# Reading an antibody interface on a LytTR family regulator

The target is a LytTR family transcriptional regulator from Lacihabitans, possibly just one domain of it. All structures here are modelled, so every effect on binding is a prediction, not a measurement.

Target: MALKNLHIIRNIELDPEDILMFESDVNYSLIWLQNGRKLTVAKTLKQISEIVKDAPFVRVNRQVMLNAFHVKCLGDNTNKQTVELNNGVKITFSRRRAADAQNYIQKYLIN

Starting antibody Fv: VH: DVQLQESGPGLVKPSQSLSLTCSVTGYSVTKYVRWSWIRQFPGNKLEWMGYIRLSGSTNFNPSLKSRFSITRDTSKNQFFLKLNSVTTEDTATYYCTRTDFTPRYRVFWGQGTSVTVSS VL: DIQLTQTTSSLSASLGDRVTISCRASQDILFFLNWYQQKPDGTVKLLIYYADNLQSGVPSRFTASGSGRDYSLAISNLEQEDIATYFCQQRLSLPITFGGGTKLEIK

Predicted complex (target, then binder):
Amino acid sequence: MALKNLHIIRNIELDPEDILMFESDVNYSLIWLQNGRKLTVAKTLKQISEIVKDAPFVRVNRQVMLNAFHVKCLGDNTNKQTVELNNGVKITFSRRRAADAQNYIQKYLIN
Amino acid sequence: DVQLQESGPGLVKPSQSLSLTCSVTGYSVTKYVRWSWIRQFPGNKLEWMGYIRLSGSTNFNPSLKSRFSITRDTSKNQFFLKLNSVTTEDTATYYCTRTDFTPRYRVFWGQGTSVTVSS
Amino acid sequence: DIQLTQTTSSLSASLGDRVTISCRASQDILFFLNWYQQKPDGTVKLLIYYADNLQSGVPSRFTASGSGRDYSLAISNLEQEDIATYFCQQRLSLPITFGGGTKLEIK
């Protein structure tokens, strides 16, 4: 895996490590920095996913693509398919994505 | 807790190469880290020289790119600076740093090592 | 390159005072600004990251704010241990750059 700076905002190279997740907001996306601050960008999650394809981002539901580096733990593996990020935010996997997304995230979990 | 210590020669002659070692001790919960060299000139100006990620990915200050390199030995918890063709303008205190992005953003600095480039 | 300007290079204050140190960027840096404290013995530590987040272990009398190009660090109830040089750093754009520093002295 090659970790390189990301060209999501014109003329700016963002460090992938600074990004907690991307969240869909109608015709825009929010870039969540790890401290909770949000930047708005006029790109869809699909457009962003192409830019970040070599970084450890994974789509977990219709609205969220998260950074596996910032996952604290996977939630209850029995009925509620959730992930907790290092800042305490909890995201629910879409049912169809849960298995693949959990397997992806598992590679990056820190014991 | 993470601690960094720079080591190497304090005096280097012009046109030679400067080599410094950063030794890292202590425990950290993350291996997703970035290691950097920063130098401070007489008069207190700080200059970022470059960084290396655990992945081996690097970014260098363009003004130093052809002369400057960072390498690492993860088995010894060390990383290294090499600066070729030094001049008196490379006289500075050299700091190594470590940045942890997970679980929280943290930056650790070494104590600094003074390097004089003189005939 | 993004230039950071700390117009005040030296600042004198009394114990218990509140001081403010400014940092201006040559362009919008989108809150990608850190503040560092360098003690007289040369040791450096991170005080503030992402413009206004206080690092763990830093006293709450340190605060920071700013957006766009203009950022500031404030120290209230000034203590002897606050004697240091304070540097801002931007890390939005490579090369990463620092301000010229503001040396704080107690009179």
């Amino acid at each position: 895996m090659a970790l390189k700076n990301l060209h999501i905002i014109r003329n700016i190279e963002l460090d992938p490590e600074d990004i907690l997740m991307f969240e869909s907001d109608v015709n825009y996306s929010l870039i969540w920095l790890q401290n909770g601050r949000k930047l708005t960008v006029a790109k869809t999650l699909k457009q962003i996913s192409e830019i970040v394809k070599d970084a450890p981002f994974v789509r977990v539901n219709r609205q969220v693509m998260l950074n596996a580096f910032h996952v604290k733990c996977l939630g209850d593996n029995t009925n509620k398919q959730t992930v907790e990020l290092n800042n305490g935010v909890k995201i629910t996997f879409s049912r169809r994505r849960a298995a693949d997304a959990q397997n992806y995230i598992q590679k990056y979990l820190i014991n | 807790d993470v601690q960094l210590q720079e080591s190497g020669p304090g005096l280097v002659k012009p046109s030679q190469s400067l080599s410094l070692t950063c030794s890292v001790t202590g425990y950290s919960v993350t291996k997703y880290v970035r290691w950097s060299w920063i130098r401070q000139f007489p008069g207190n100006k700080l200059e970022w020289m470059g960084y290396i990620r655990l992945s081996g990915s690097t970014n260098f200050n363009p003004s130093l790119k052809s002369r400057f390199s960072i390498t690492r030995d993860t088995s010894k918890n060390q990383f290294f600076l090499k600066l070729n063709s030094v001049t008196t303008e490379d006289t500075a205190t050299y700091y190594c740093t470590r940045t942890d992005f997970t679980p929280r953003y943290r930056v650790f600095w070494g104590q600094g090592t003074s390097v004089t480039v003189s005939s | 390159d993004i230039q950071l300007t700390q117009t005040t290079s030296s600042l004198s204050a009394s114990l218990g005072d509140r001081v403010t140190i400014s940092c201006r960027a040559s362009q919008d840096i989108l809150f990608f600004l850190n503040w560092y404290q360098q003690k007289p013995d040369g040791t450096v530590k991170l005080l503030i990251y992402y413009a206004d987040n206080l690092q763990s272990g830093v006293p709450s009398r340190f605060t920071a704010s700013g957006s766009g190009r203009d950022y500031s660090l404030a120290i209230s109830n000034l203590e002897q241990e606050d004697i240091a040089t304070y540097f801002c750093q931007q890390r939005l754009s490579l090369p990463i750059t620092f301000g010229g520093g503001t040396k704080l002295e107690i009179k």

Numbering is sequential along each chain. Antibody residues carry VH or VL, and unprefixed residues belong to the target.

The starting design places VH R34, VH R53 and VL R91 against the acidic cluster of D15, E17 and D18. VL aromatics cover the stretch from L33 to R37, while VH loops reach L3, F69 and H70. Each mutant is built from, and compared with, the working design, the best so far.

## The acidic cluster and its borders

VH R34 forms salt bridges with D15 and E17, VL Y50 hydrogen-bonds to D18 and Q34, and VL D52 pairs with R37. What follows from R to H at VH position 34, with Y to L at 50 and D to S at 52 in VL?

Prediction: The modelled interaction gets weaker. Histidine hydrogen-bonds to E17, leucine reaches only N35, and serine grazes R37. Lost charge pairing and coverage probably both matter.

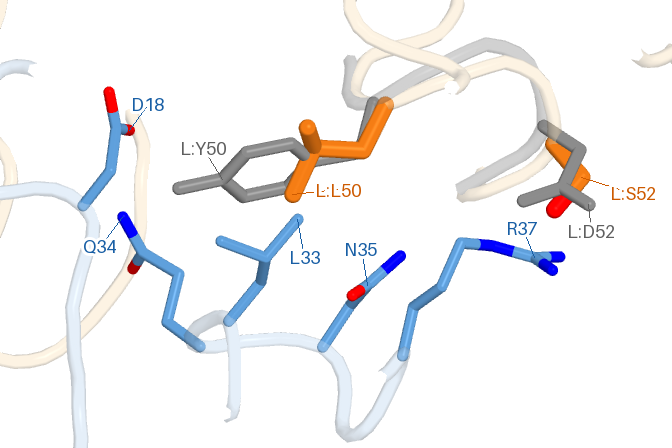
VL Y to L at 50 and D to S at 52 near D18, Q34 and R37, with old side chains gray, new ones orange and target residues blue. Dashes in these pictures mark polar contacts in a single prediction; the text follows the consensus of the predictions, so the two can differ.

VH Y32 touches F69, the VH Y105 backbone bonds to Q34, VL Y50 spans D18 and L33 to N35, and VL R91 pairs with D15 and D18. What about VH Y to I at 32 and Y to N at 105, plus VL Y to R at 50 and R to K at 91?

Prediction: The combination is strongly deleterious. No reliable pose emerges, leaving the cause uncertain.

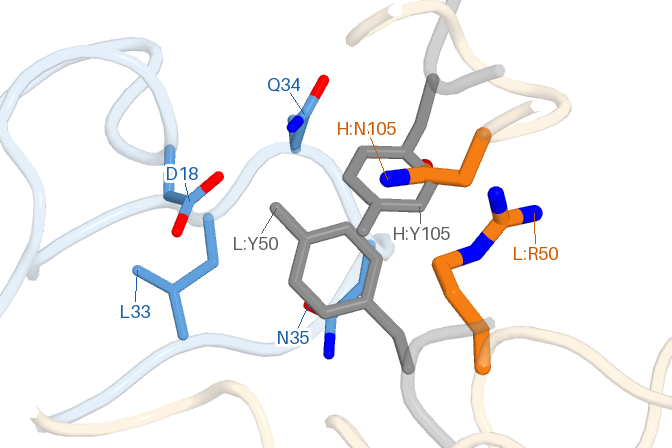
VL Y to R at 50 and VH Y to N at 105 near D18, Q34 and N35.

VH R34 and VH R53 share D15 and E17, the latter also holding L3 and N5, while VL F32 covers L14, D18 and L33. How do VH R to Y at 34, VH R to K at 53 and VL F to L at 32 fare?

Prediction: Modelled binding is much weaker. Tyrosine hydrogen-bonds to both acids, lysine keeps its salt bridges but loses N5, and leucine retains only D18. Charge alone may not replace arginine's broad, hydrogen-bonding tip.

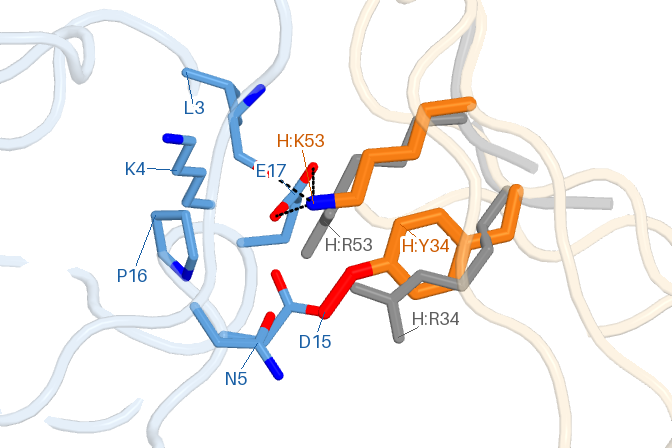
VH R to K at 53 and R to Y at 34 near N5, D15 and E17.

VH V29 grazes I110, VL F31 lies against R37, and VL Y50 bonds to D18 and Q34. What comes of VH V to I at 29, with VL F to W at 31 and Y to A at 50?

Prediction: This mutant is expected to bind more weakly. Isoleucine and tryptophan keep the old contacts, but alanine touches only N35, which VL N53 releases. The missing tyrosine is the likeliest cause.

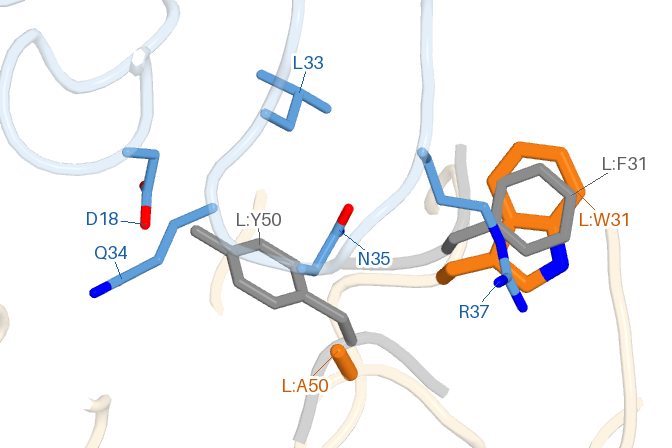
VL Y to A at 50 and F to W at 31 near D18, N35 and R37.

## The F69 patch and surrounding loops

VH R34 pairs with D15 and E17, VH T102 touches H70, and VL S93 has no steady partner. What happens with VH R to I at 34, VH T to P at 102 and VL S to N at 93?

Prediction: The modelled interaction weakens sharply, with no dependable pose. Removing a charge or stiffening a loop with proline could be responsible.

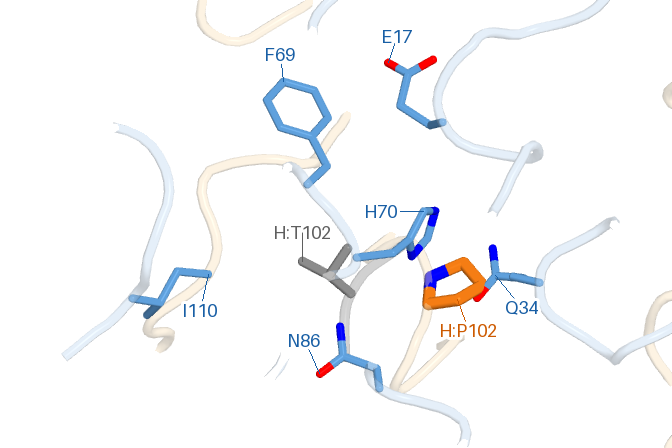
VH T to P at 102, overlaid on the working design's pose, near F69, H70 and N86.

VH Y32 meets F69, VH S55 skims M1 and L3, and VH T102 meets H70. What do Y to L at 32, S to D at 55 and T to S at 102 do?

Prediction: The modelled interaction gets stronger, and this becomes the working design. Leucine fits among E17, F69 and H70, aspartate touches A2 and bonds to the L3 backbone, and serine makes only light contact. Better fit and the added bond may outweigh VH R53 losing D15.

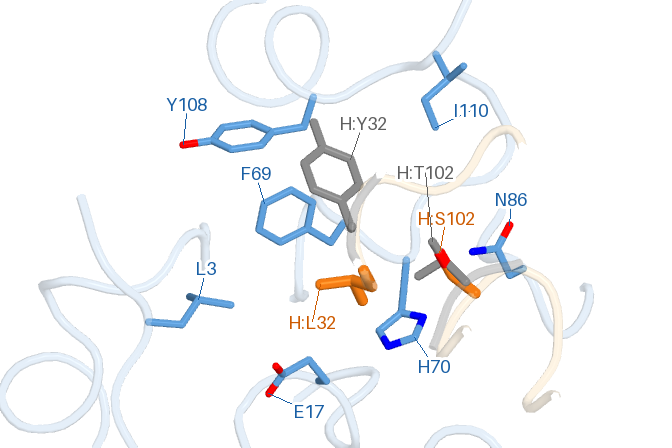
VH Y to L at 32 and T to S at 102 near E17, F69 and H70.

VH T30 brushes I110, VH K31 rests on F69, VH R104 brushes Q34, and VL S93 lacks a partner. What about VH T to A at 30, K to R at 31 and R to G at 104, with VL S to N at 93?

Prediction: The set is beneficial and is carried forward. Arginine covers F69 and I110, and asparagine bonds to the backbone of N11 and E13. These gains plausibly help, while alanine and glycine give up little contact.

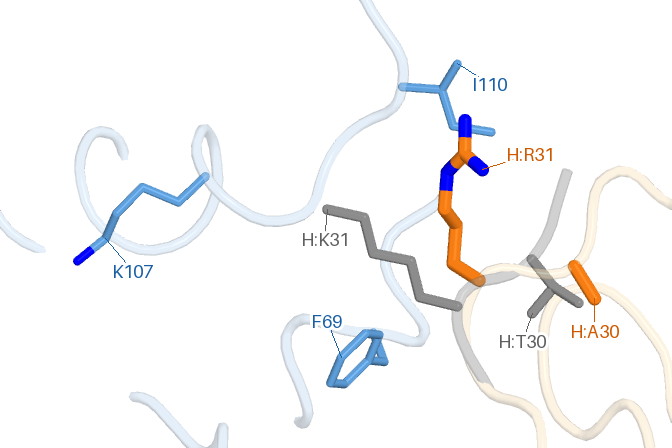
VH K to R at 31 and T to A at 30 near F69 and I110.

VH L32 touches L3, E17 and F69, VL F31 touches R37, and VL F32 covers D18 and L33. What follows from VH L to I at 32, with VL F to I at 31 and F to N at 32?

Prediction: Far weaker binding is expected. The VH isoleucine trades L3 for H70, the VL isoleucine meets N35 and R37, and asparagine bonds to N35. Uncovering D18 and L33 is probably costly.

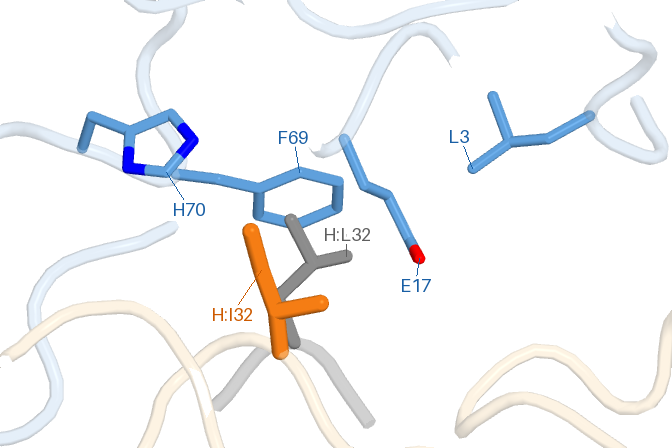
VH L to I at 32 near L3, E17, F69 and H70.

## Around D15 and E17

VH R53 engages L3 to N5, D15 and E17, VH N59 bonds to N5, and VH S102 bonds to F69, H70 and N86. How do R to W at 53, N to S at 59 and S to V at 102 fare?

Prediction: The modelled interaction gets much weaker. Tryptophan merely touches E17, serine loses N5, and valine only contacts H70. Stripping away this polar network likely explains the drop.

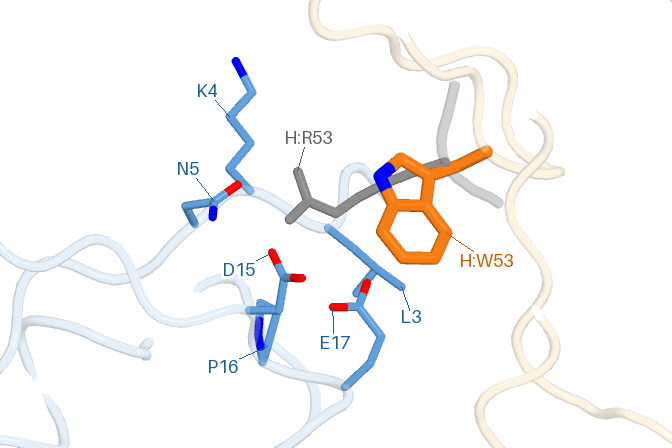
VH R to W at 53 near N5, D15 and E17.

VH R34 pairs with D15, VH D55 bonds to L3, VH F101 contacts E17 and Q34, and VL R91 pairs with D15 and D18. What about VH R to K at 34, D to H at 55 and F to H at 101, plus VL R to I at 91?

Prediction: Together they are deleterious. Lysine pairs with D15 and E17, and the histidines reach M1, L3 and E17. Isoleucine hardly meets D18, suggesting that this acid misses its positive partner.

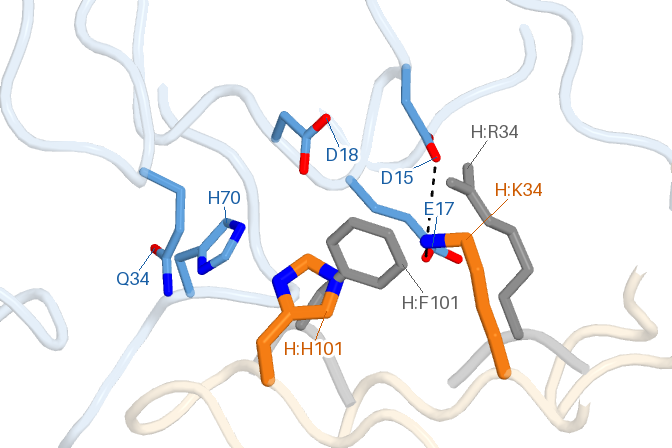
VH F to H at 101 and R to K at 34 near D15, E17 and D18.

VH R34 pairs with D15, whereas VH V33 and VL I96 have no steady target contact. What comes of VH V to E at 33, VH R to I at 34 and VL I to K at 96?

Prediction: The mutant is expected to bind more tightly and becomes the working design. Lysine takes over the D15 salt bridge, isoleucine lies against E17, and VH Y51 gains a bond to D15. Glutamate makes no steady contact. The replacement charge may be why isoleucine succeeds here, having appeared earlier in a mutant that fared badly.

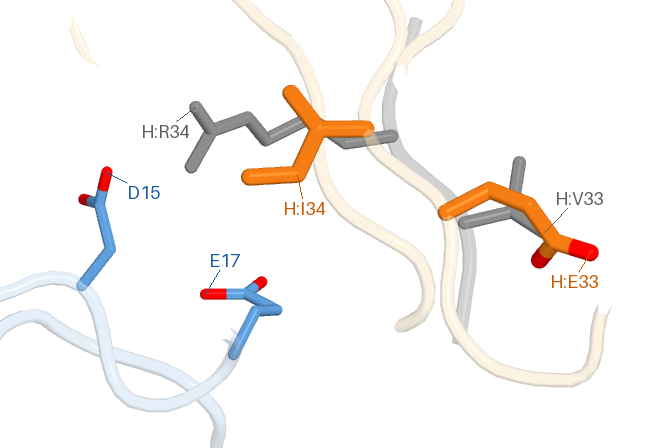
VH R to I at 34 and V to E at 33 near D15 and E17.

## The rims of the interface

VH R31 bonds to the V71 and Y108 backbone, VH L32 sits between L3 and F69, VH Y51 bonds to N5 and D15, and VH Y105 touches Q34. What do R to Q at 31, L to I at 32, Y to A at 51 and Y to W at 105 do?

Prediction: Modelled binding falls steeply. Glutamine and tryptophan make only glancing contact, isoleucine misses L3, and alanine loses both partners. The vanished hydrogen bonds probably contribute.

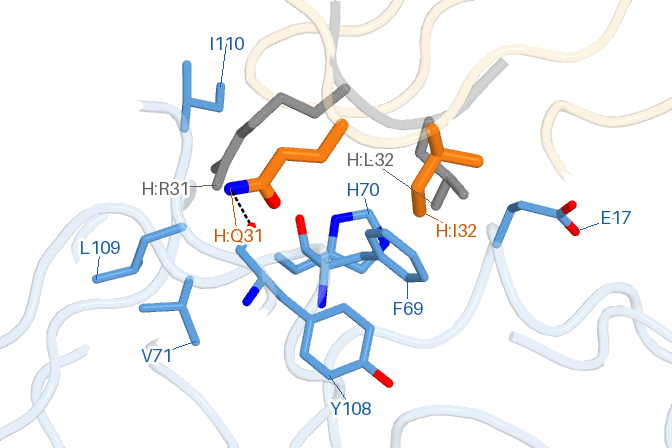
VH R to Q at 31 and L to I at 32 near F69, V71 and Y108.

VL F31 touches R37, VL N53 bonds to N35, and VL L92 touches I12. What about F to L at 31, N to R at 53 and L to R at 92?

Prediction: These changes are strongly deleterious. All retain their partners, and the arginines bond to the N35 and N11 backbone. Some VH contacts shift, but nothing clearly explains so large a loss.

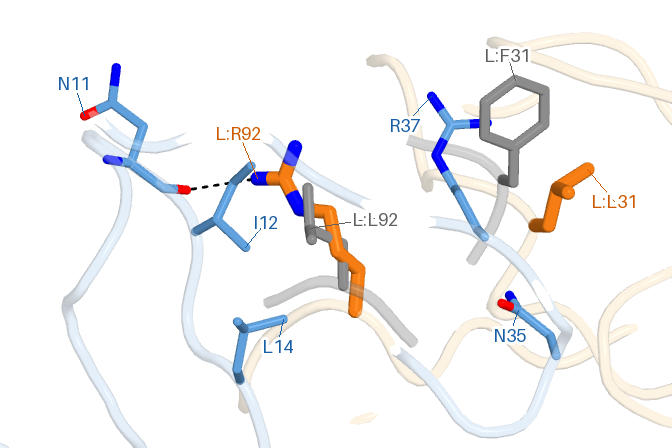
VL L to R at 92 and F to L at 31 near N11, I12 and R37.

VH L32 adjoins F69, VH F101 covers E17 and D18, VL F32 covers D18, L33 and L39, and VL N53 holds N35. What follows from VH L to Y at 32 and F to Y at 101, with VL F to K at 32 and N to S at 53?

Prediction: Binding is expected to be far weaker, though the pose is unreliable. Placing lysine beside the target's leucines is one possible cause.

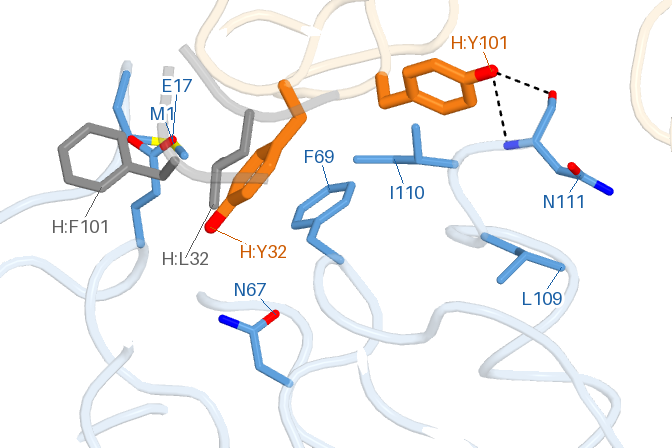
VH L to Y at 32 and F to Y at 101 near E17 and F69.

VH R31 holds V71 and Y108, VL L30 touches L39, VL Y50 spans D18 and L33 to N35, and VL L94 touches E13. How does VH R to Q at 31 fare alongside VL L to T at 30, Y to I at 50 and L to N at 94?

Prediction: The modelled interaction gets much weaker. Glutamine bonds to the F69 and V71 backbone, and the asparagine's backbone to E13. Threonine barely reaches L39 and isoleucine keeps only N35, again implicating lost coverage.

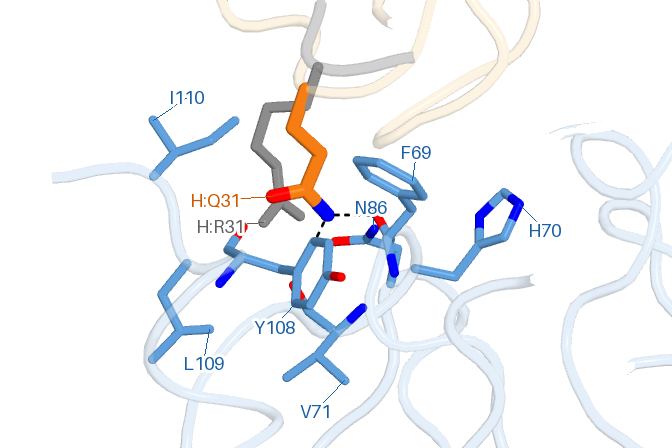
VH R to Q at 31 near F69, V71 and Y108.

VH L54 touches F69, VL F31 touches R37, and VL F32 covers D18, L33 and L39. What about VH L to V at 54, with VL F to Y at 31 and F to G at 32?

Prediction: The effect is strongly deleterious. Tyrosine keeps R37, but valine loses F69 and glycine has no steady contact, probably leaving a hydrophobic gap.

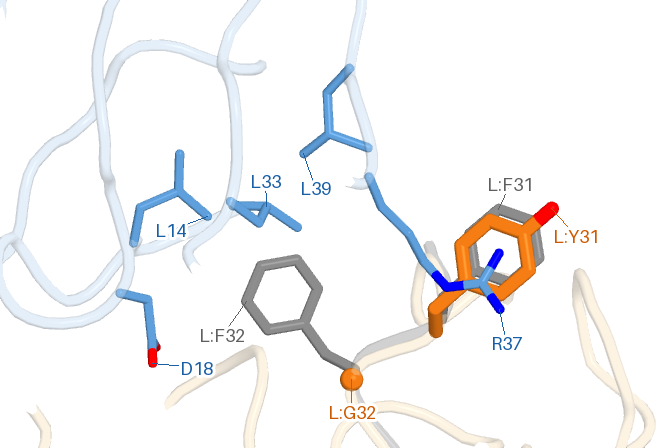
VL F to G at 32 and F to Y at 31 near L33, R37 and L39.

VH L32 contacts L3, E17, F69 and H70, VH I34 touches E17, VH S102 bonds to F69 and N86, and VL N53 holds N35. What comes of VH L to Y at 32, I to R at 34 and S to K at 102, with VL N to S at 53?

Prediction: Much weaker binding is expected. Arginine regains D15 and E17, lysine bonds to the F69 and V71 backbone, and serine still bonds to N35. Tyrosine loses L3 and H70, and the bulkier residues may fit poorly despite their new bonds.

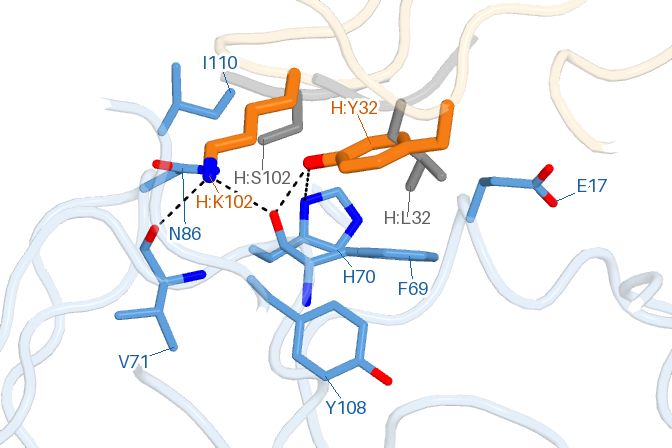
VH L to Y at 32 and S to K at 102 near F69, H70 and N86.

## What the target asks of a binder

The best design is the working design that gained VL K96, predicted to bind far more tightly than the start, with a confidently modelled interface.

Its sequence: VH: DVQLQESGPGLVKPSQSLSLTCSVTGYSVARLEIWSWIRQFPGNKLEWMGYIRLDGSTNFNPSLKSRFSITRDTSKNQFFLKLNSVTTEDTATYYCTRTDFSPGYRVFWGQGTSVTVSS VL: DIQLTQTTSSLSASLGDRVTISCRASQDILFFLNWYQQKPDGTVKLLIYYADNLQSGVPSRFTASGSGRDYSLAISNLEQEDIATYFCQQRLNLPKTFGGGTKLEIK

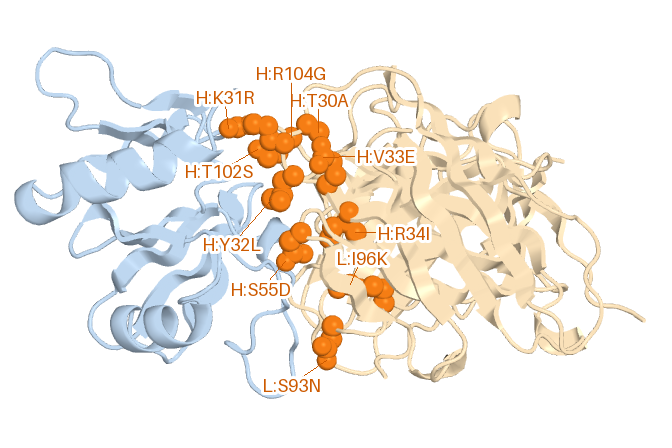
The final complex, with the target pale blue, the binder pale orange and side chains differing from the start as orange spheres.

Because changes came in groups, each position's role is inferred. The predictions favor well-placed positive charges at the acidic cluster: VH R53 for D15 and E17, VL R91 for D18 and VL K96 for D15. With that lysine present, VH position 34 can be hydrophobic.

They also favor aromatic cover over D18 and L33 from VL Y50 and VL F32, since every mutant replacing either loses ground. Near F69, they favor leucines at VH 32 and 54, arginine at VH 31 and a small, polar serine at VH 102. VH Y51, VH D55, VL N53 and VL N93 supply hydrogen bonds around the rim.

The modelled results argue against shrinking those VL aromatics, replacing VH R53, removing a charge partner without a substitute, or adding bulk beside F69 and H70.